# Nanobody mutants against a bacterial DUF1653 domain-containing protein

Target, a bacterial DUF1653 domain-containing protein: MIGGTYRHFKGNLYKVLAVAKHSETEARMVVYQKLYGEQDVWVRPYDMFLDMKETPEGFVKRFQLIQEI

Starting nanobody, numbered sequentially along its chain: EVQLVESGGGLVQAGGSLRLSCAASGFTLGVLPDDWYRQAPGKQRVVVASILDTGKTQYSNSVKGRFTISRDNAKNTVYLQMNSLKPEDTAVYYCAALVQLPGRKPREYWGQGTQVTVSS

The two are predicted to dock like this:
Amino acid sequence: MIGGTYRHFKGNLYKVLAVAKHSETEARMVVYQKLYGEQDVWVRPYDMFLDMKETPEGFVKRFQLIQEI
Amino acid sequence: EVQLVESGGGLVQAGGSLRLSCAASGFTLGVLPDDWYRQAPGKQRVVVASILDTGKTQYSNSVKGRFTISRDNAKNTVYLQMNSLKPEDTAVYYCAALVQLPGRKPREYWGQGTQVTVSS
Repeated sequence: MIGGTYRHFKGNLYKVLAVAKHSETEARMVVYQKLYGEQDVWVRPYDMFLDMKETPEGFVKRFQLIQEI
Repeated sequence: EVQLVESGGGLVQAGGSLRLSCAASGFTLGVLPDDWYRQAPGKQRVVVASILDTGKTQYSNSVKGRFTISRDNAKNTVYLQMNSLKPEDTAVYYCAALVQLPGRKPREYWGQGTQVTVSS
């Protein structure tokens, strides 16, 4: 997953920079960067980055990998 | 060579059951998420079920309680047990895996799909 570009289900693009471990809980954390606006770097628990979302169009990934060449 | 091969589809009457299999070669399943998708005629391909490397599962509301995703690591195979099938479950079912080979960017690989038809 590291180095991949992902589309959030609302349409915005993000790049996964790393998968880190929380020093207190040892939970895996996805470190990702907005590819728009101020290009902030964000953190989300691994399971929440990989979760699914019910939408009017159906059940979809919250973050869908975009295939790069 | 990375490859996913689905099997187990077919024609079944409403209320029936089918078990789909997805055999992987060229990589190990269960390192990153493994998923089942379906695509009904004229519709977008949507997730049906997902299983994480930890074994945690997620299901669409339309199949929750009827379908079960599982993984057999020894056989490098992911399954979808489909019970209480309905005509609205009619679709081509695809397995997909997120794969990251050493030194490469992550990529999603797909099987060829297997048709499931549920008659009323």

All structures and binding effects described here were computed, and none was measured.

## L98->Y and Q100->T

L98->Y with Q100->T, both in the binder's CDR3, was a predicted loss for binding relative to the start. Y98 kept leucine's contact with target L65 and added hydrogen bonds to target K61 and Q64. However, Q100 had hydrogen-bonded to the backbone of target M1 and I2, whereas the shorter threonine only grazed M1. Binder V47 also lost its backbone hydrogen bond to target F59. These losses may have outweighed the new bonds.

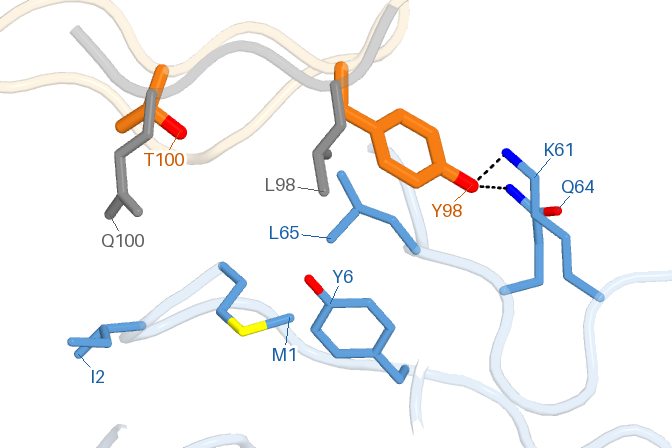
L98->Y and Q100->T near target M1, I2, K61, Q64 and L65, with old side chains gray, new ones orange and target residues blue. Each close-up shows one of several predicted models, with close polar atoms joined by dashes; only those that persist from model to model count as bonds in the text.

## D53->L and Q100->Y

The mutant carrying D53->L and Q100->Y showed far poorer predicted binding than the start. In CDR2, D53 had formed a salt bridge with target R28, which leucine cannot make, and Q100 had held the target's N-terminal backbone. The mutant could not be placed reliably on the target, so its contacts were unknown.

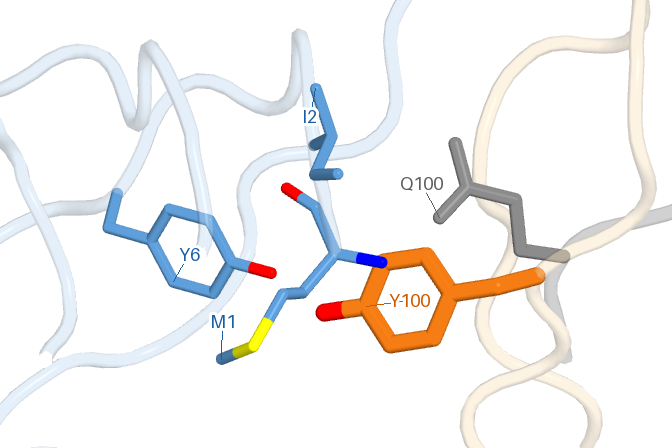
Q100->Y laid onto the earlier design's pose, near target M1, I2 and Y6.

## D34->M and D35->Q

After D34->M and D35->Q in CDR1, the binder gained predicted affinity over the start and became the running best. Position 34 made no lasting target contact in either form. D35 had formed a salt bridge with target K61, while Q35 hydrogen-bonded to that lysine and rested against both it and target M52. The longer, neutral side chain may have suited this partly nonpolar patch, although the two mutations were not separated.

Elsewhere, binder S50 met target M52 and binder D53 engaged target Y46, while binder Q58 lost its hydrogen bond to the backbone of target L50.

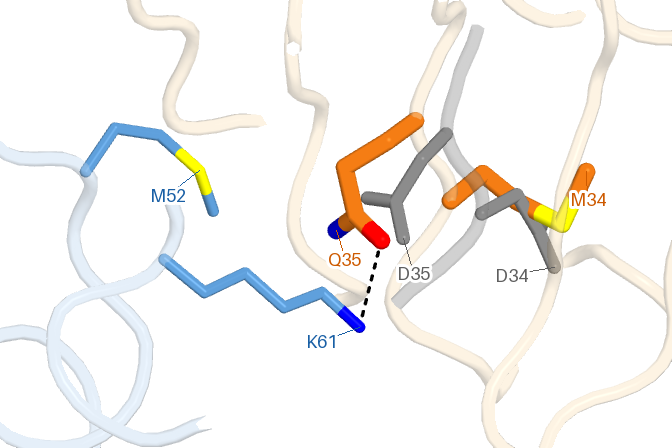
D34->M and D35->Q, shown with target M52 and K61.

## S50->W, Y59->V and L98->D

With S50->W, Y59->V and L98->D, the complex was predicted to be less tight than that of the running best. In CDR2, W50 extended serine's contact with target M52 to L50 and D51, and position 59 stayed peripheral. D98 remained against target L65 and added a salt bridge to target K61. Yet binder V47 lost its backbone bond to target F59 and its contact with V60, and binder Q58 left target D51. The new contacts may have come at the expense of the existing fit.

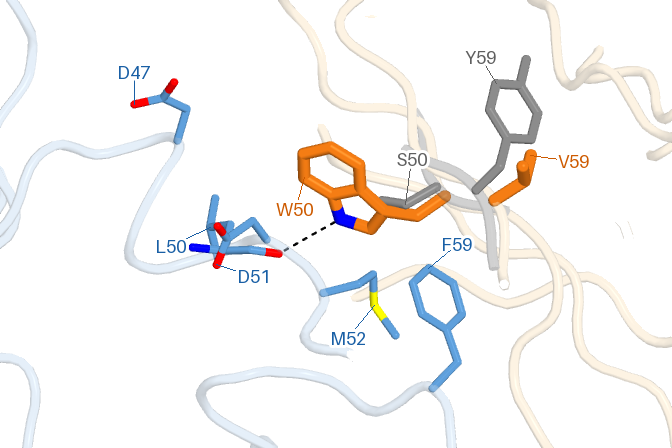
S50->W and Y59->V, shown with target L50, D51, M52 and F59.

## K56->T and R107->Y

Judged against the running best, K56->T with R107->Y greatly diminished predicted binding. K56 in CDR2 had formed a salt bridge with target D47, whereas R107 in CDR3 had only brushed target L65 and Q67. No dependable arrangement emerged for the mutant, but losing the charge pair was a plausible cause.

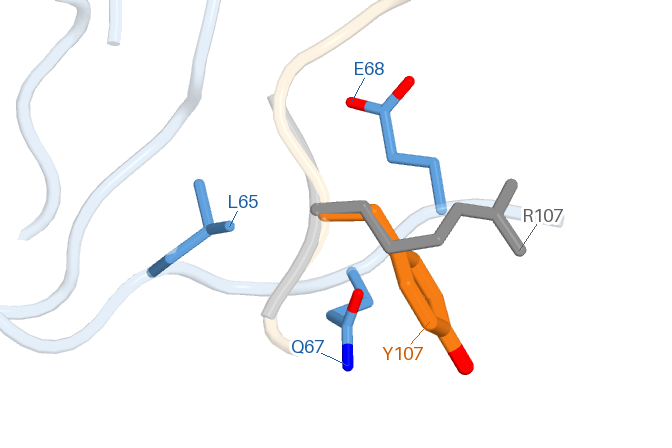
R107->Y laid onto the earlier design's pose, near target L65, Q67 and E68.

## Q58->K, V99->I and Q100->N

For Q58->K, V99->I and Q100->N, predicted binding was sharply down. Both glutamines had hydrogen-bonded to the target's backbone, Q58 at M52 and Q100 at M1 and I2, while V99 had no persistent contact. Such bonds depend on reach and geometry, which lysine and the shorter asparagine may have failed to match. The modelled complex was too uncertain to confirm this.

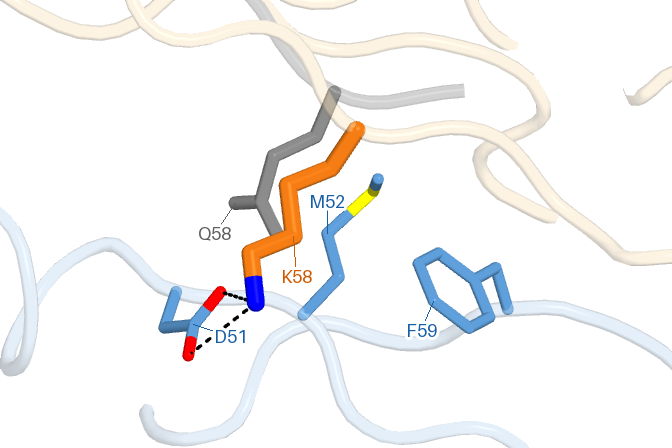
Q58->K near target D51, M52 and F59.

## Q58->Y and Y59->W

Q58->Y with Y59->W was a large predicted loss for binding. Q58 had lain against target D51 and M52, while Y59 had skimmed target E54 and F59. Two enlarged neighbours may have crowded CDR2 and displaced its bond to the target's backbone, though no trustworthy placement was obtained.

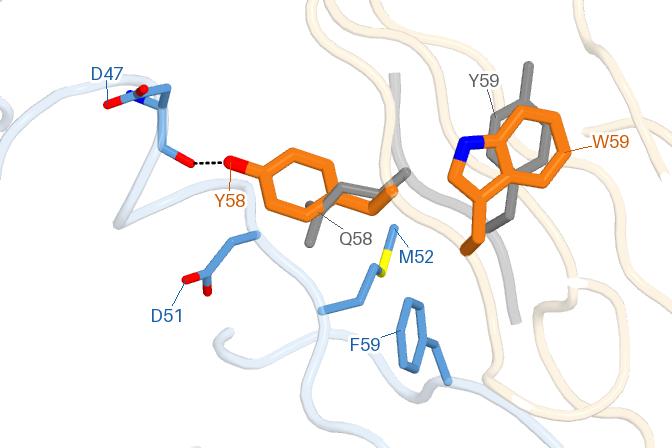
Q58->Y and Y59->W near target D47, D51, M52 and F59.

## S50->K, Y59->W and E108->Y

The mutant combining S50->K, Y59->W and E108->Y showed much poorer computed binding, and its position on the target was unresolved. E108 in CDR3 had made a salt bridge with target K61 and hydrogen bonds with Q64 and, through its own backbone, Q67. Tyrosine removed that negative charge, and K50 put a long, charged side chain where serine had touched target M52. Either could have hurt, as could the bulkier W59.

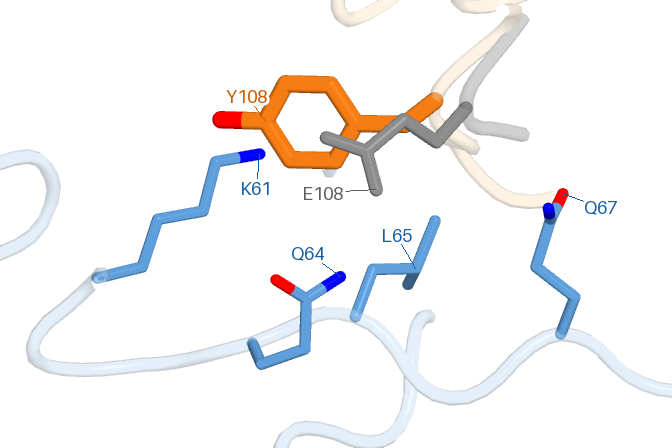
E108->Y laid onto the earlier design's pose, near target K61, Q64, L65 and Q67.

## D53->N and E108->A

After D53->N and E108->A, expected affinity fell far below that of the running best. The mutations neutralized the binder's salt-bridge partners for target R28 and K61, respectively. Asparagine preserves aspartate's size but not its charge, and alanine has no polar side chain at all. Losing both pairs probably mattered, although the new contacts could not be established.

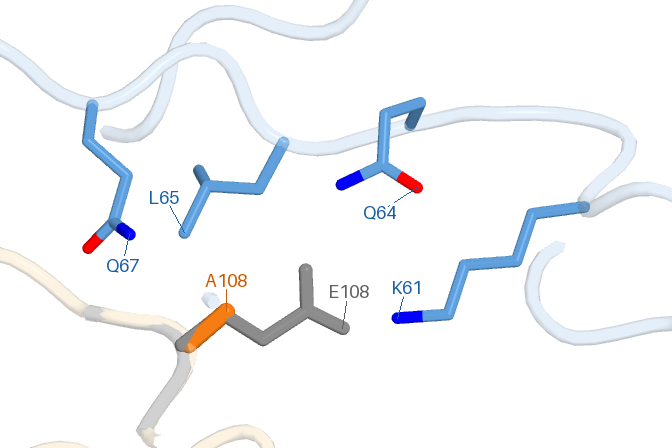
E108->A laid onto the earlier design's pose, near target K61, Q64, L65 and Q67.

## L52->W and R107->K

The complex with the L52->W and R107->K mutant was predicted to hold far less tightly than that of the running best. L52 in CDR2 had nestled against target D47 and L50, where tryptophan may have been too large. The mutation at the peripheral position 107 conserved charge and seemed the milder one, but there was no reliable structure to check.

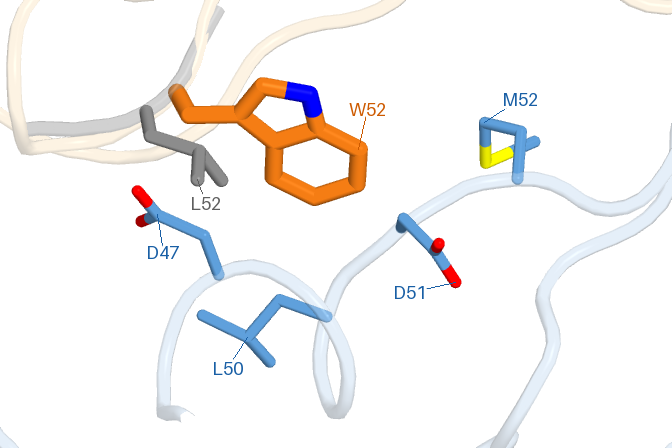
L52->W near target D47, L50, D51 and M52.

## Q35->D, Q100->Y and R107->L

Compared with the running best, Q35->D, Q100->Y and R107->L together weakened predicted binding. D35 recovered its salt bridge with target K61 but gave up target M52. Y100 leaned on target M1 and hydrogen-bonded to target Y46, in place of glutamine's bonds to the target's backbone. L107 stayed marginal.

Contacts also shifted in the framework: binder Y37 gained a hydrogen bond to target Q64, while binder N61 traded target E54 for F59. The replacements apparently did not make up for what was lost.

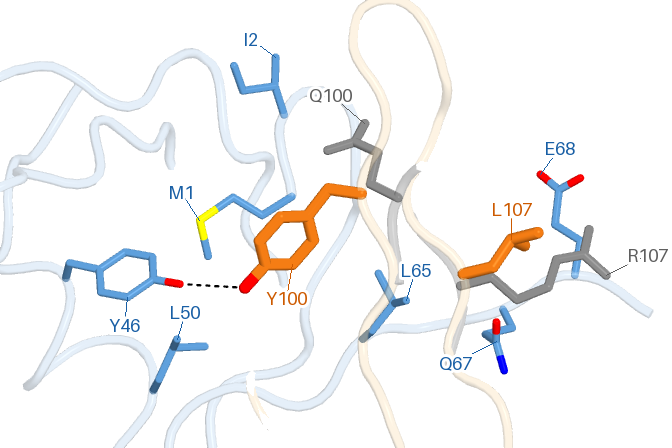
Q100->Y and R107->L, shown with target M1, I2, Y46, L65 and Q67.

## D53->Y, K56->R and R107->K

The prediction for D53->Y, K56->R and R107->K was that binding went steeply down. Y53 still touched target R28 and Y46, but a hydrogen bond replaced the salt bridge to R28. R56 paired with target D51 instead of D47, and K107 remained at the fringe. Binder Q35 also lost its hold on target M52 and K61, suggesting that rearranging CDR2's charge pairs disturbed CDR1 as well.

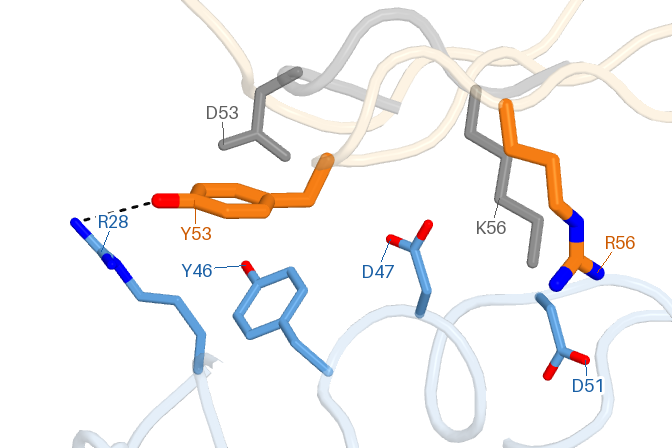
D53->Y and K56->R near target R28, Y46, D47 and D51.

## L98->F and P106->Q

L98->F with P106->Q was a heavy loss for modelled binding. Both original CDR3 residues had sat against target L65, and P106 had also touched target M1 and G4. A larger ring at 98 and a flexible, polar replacement for proline may have spoiled this compact fit, although the mutant's binding geometry remained uncertain.

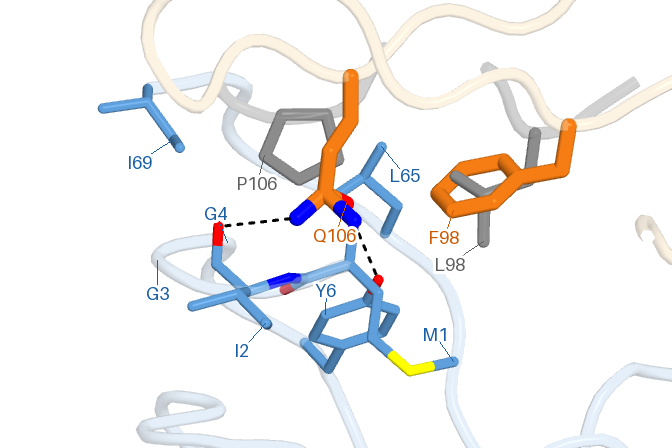
L98->F and P106->Q near target M1, G4, Y6 and L65.

## L32->A and K105->V

The mutant with L32->A and K105->V showed better predicted binding and became the running best. Position 32 in CDR1 had no stable target contact before or after. In CDR3, valine gave up the salt bridge between K105 and target E68 without replacing it, and binder V47 lost contact with target V60. The contacts did not explain the gain, but the salt bridge appeared dispensable.

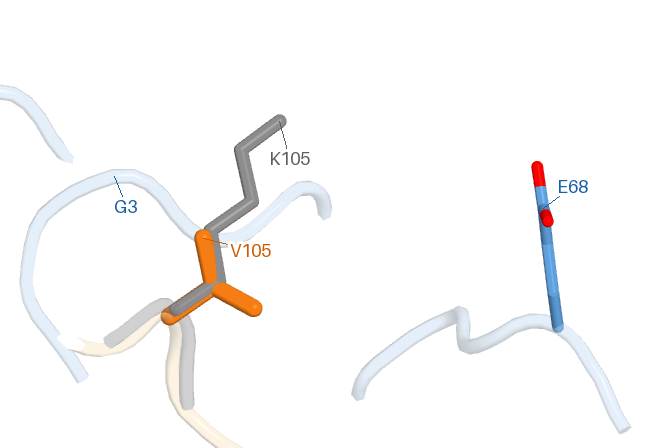
K105->V, shown with target G3 and E68.

## V31->E, V105->K and R107->Y

After V31->E, V105->K and R107->Y, predicted affinity rose above that of the running best, and all three mutations were carried forward. Positions 31 and 105 had no consistent target contact before or after, so restoring lysine did not restore its salt bridge. Y107 settled against target Q67, which arginine had only brushed.

An aromatic ring offers a broad face to a glutamine side chain and may have helped, though its effect was not isolated. Its presence here also pointed to K56->T as the likelier cause of the earlier loss involving R107->Y.

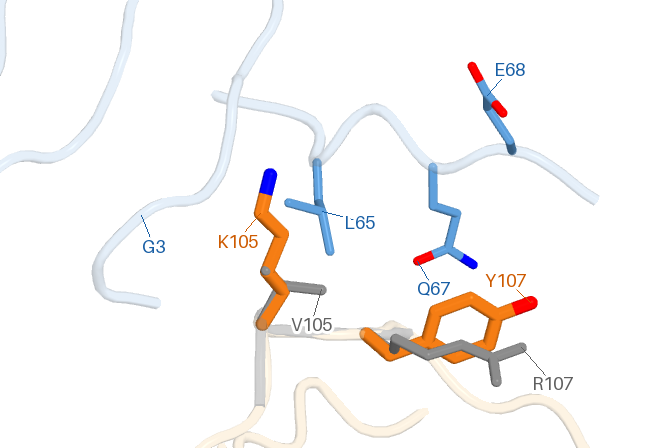
R107->Y and V105->K, shown with target G3, L65, Q67 and E68.

## L52->F and P106->F

With L52->F and P106->F, the complex was computed to be far weaker than that of the running best. L52 had fitted against target D47 and L50, and P106 against target M1, G4 and L65. No credible binding mode emerged. Since both sites stayed nonpolar, the loss suggested that size, shape or proline's rigidity mattered beyond hydrophobicity.

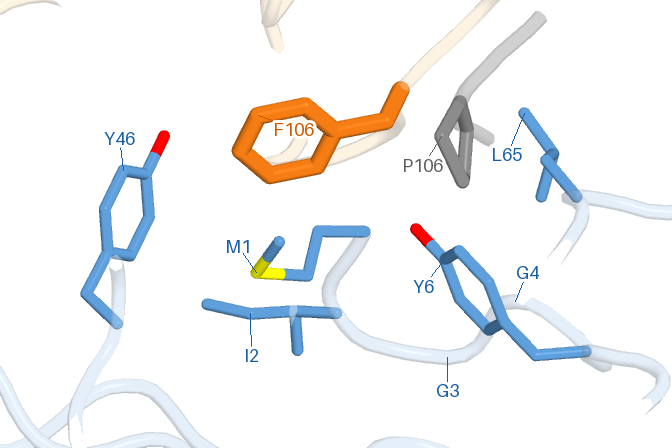
P106->F near target M1, G4, Y6, Y46 and L65.

## The best design

The best design overall came from the V31->E, V105->K and R107->Y mutant, and its predicted binding was far better than that of the start. It differed from the start by V31->E, L32->A, D34->M, D35->Q and R107->Y, and its interface was modelled with confidence.

Final sequence: EVQLVESGGGLVQAGGSLRLSCAASGFTLGEAPMQWYRQAPGKQRVVVASILDTGKTQYSNSVKGRFTISRDNAKNTVYLQMNSLKPEDTAVYYCAALVQLPGRKPYEYWGQGTQVTVSS

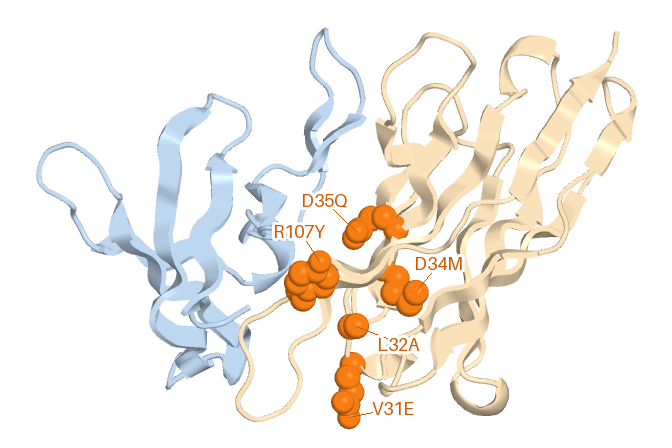
The whole final complex, with the target pale blue, the binder pale orange and side chains that differ from the start as orange spheres.

## What this target wants from a binder

The predictions favored three charge pairs: binder D53 with target R28, binder K56 with target D47, and binder E108 with target K61. They also favored glutamines at binder positions 58 and 100, which reached the target's backbone, and at 35, which spanned target M52 and K61.

Compact side chains were preferred for close packing: binder P33 and L52 at target L50, binder S50 at target M52, and binder L98 and P106 at target L65. The framework contributed through V47, S60 and N61 around target E54 and F59. An aromatic residue was accommodated at binder position 107, beside target Q67, while 31, 32, 34 and 105 needed no direct contact.

The predictions disfavored neutralizing the three charge pairs, replacing the backbone-binding glutamines, or adding bulk at binder positions 50, 52, 98 and 106, even where that created new contacts. Because every mutant combined mutations, these preferences for individual positions remained inferences.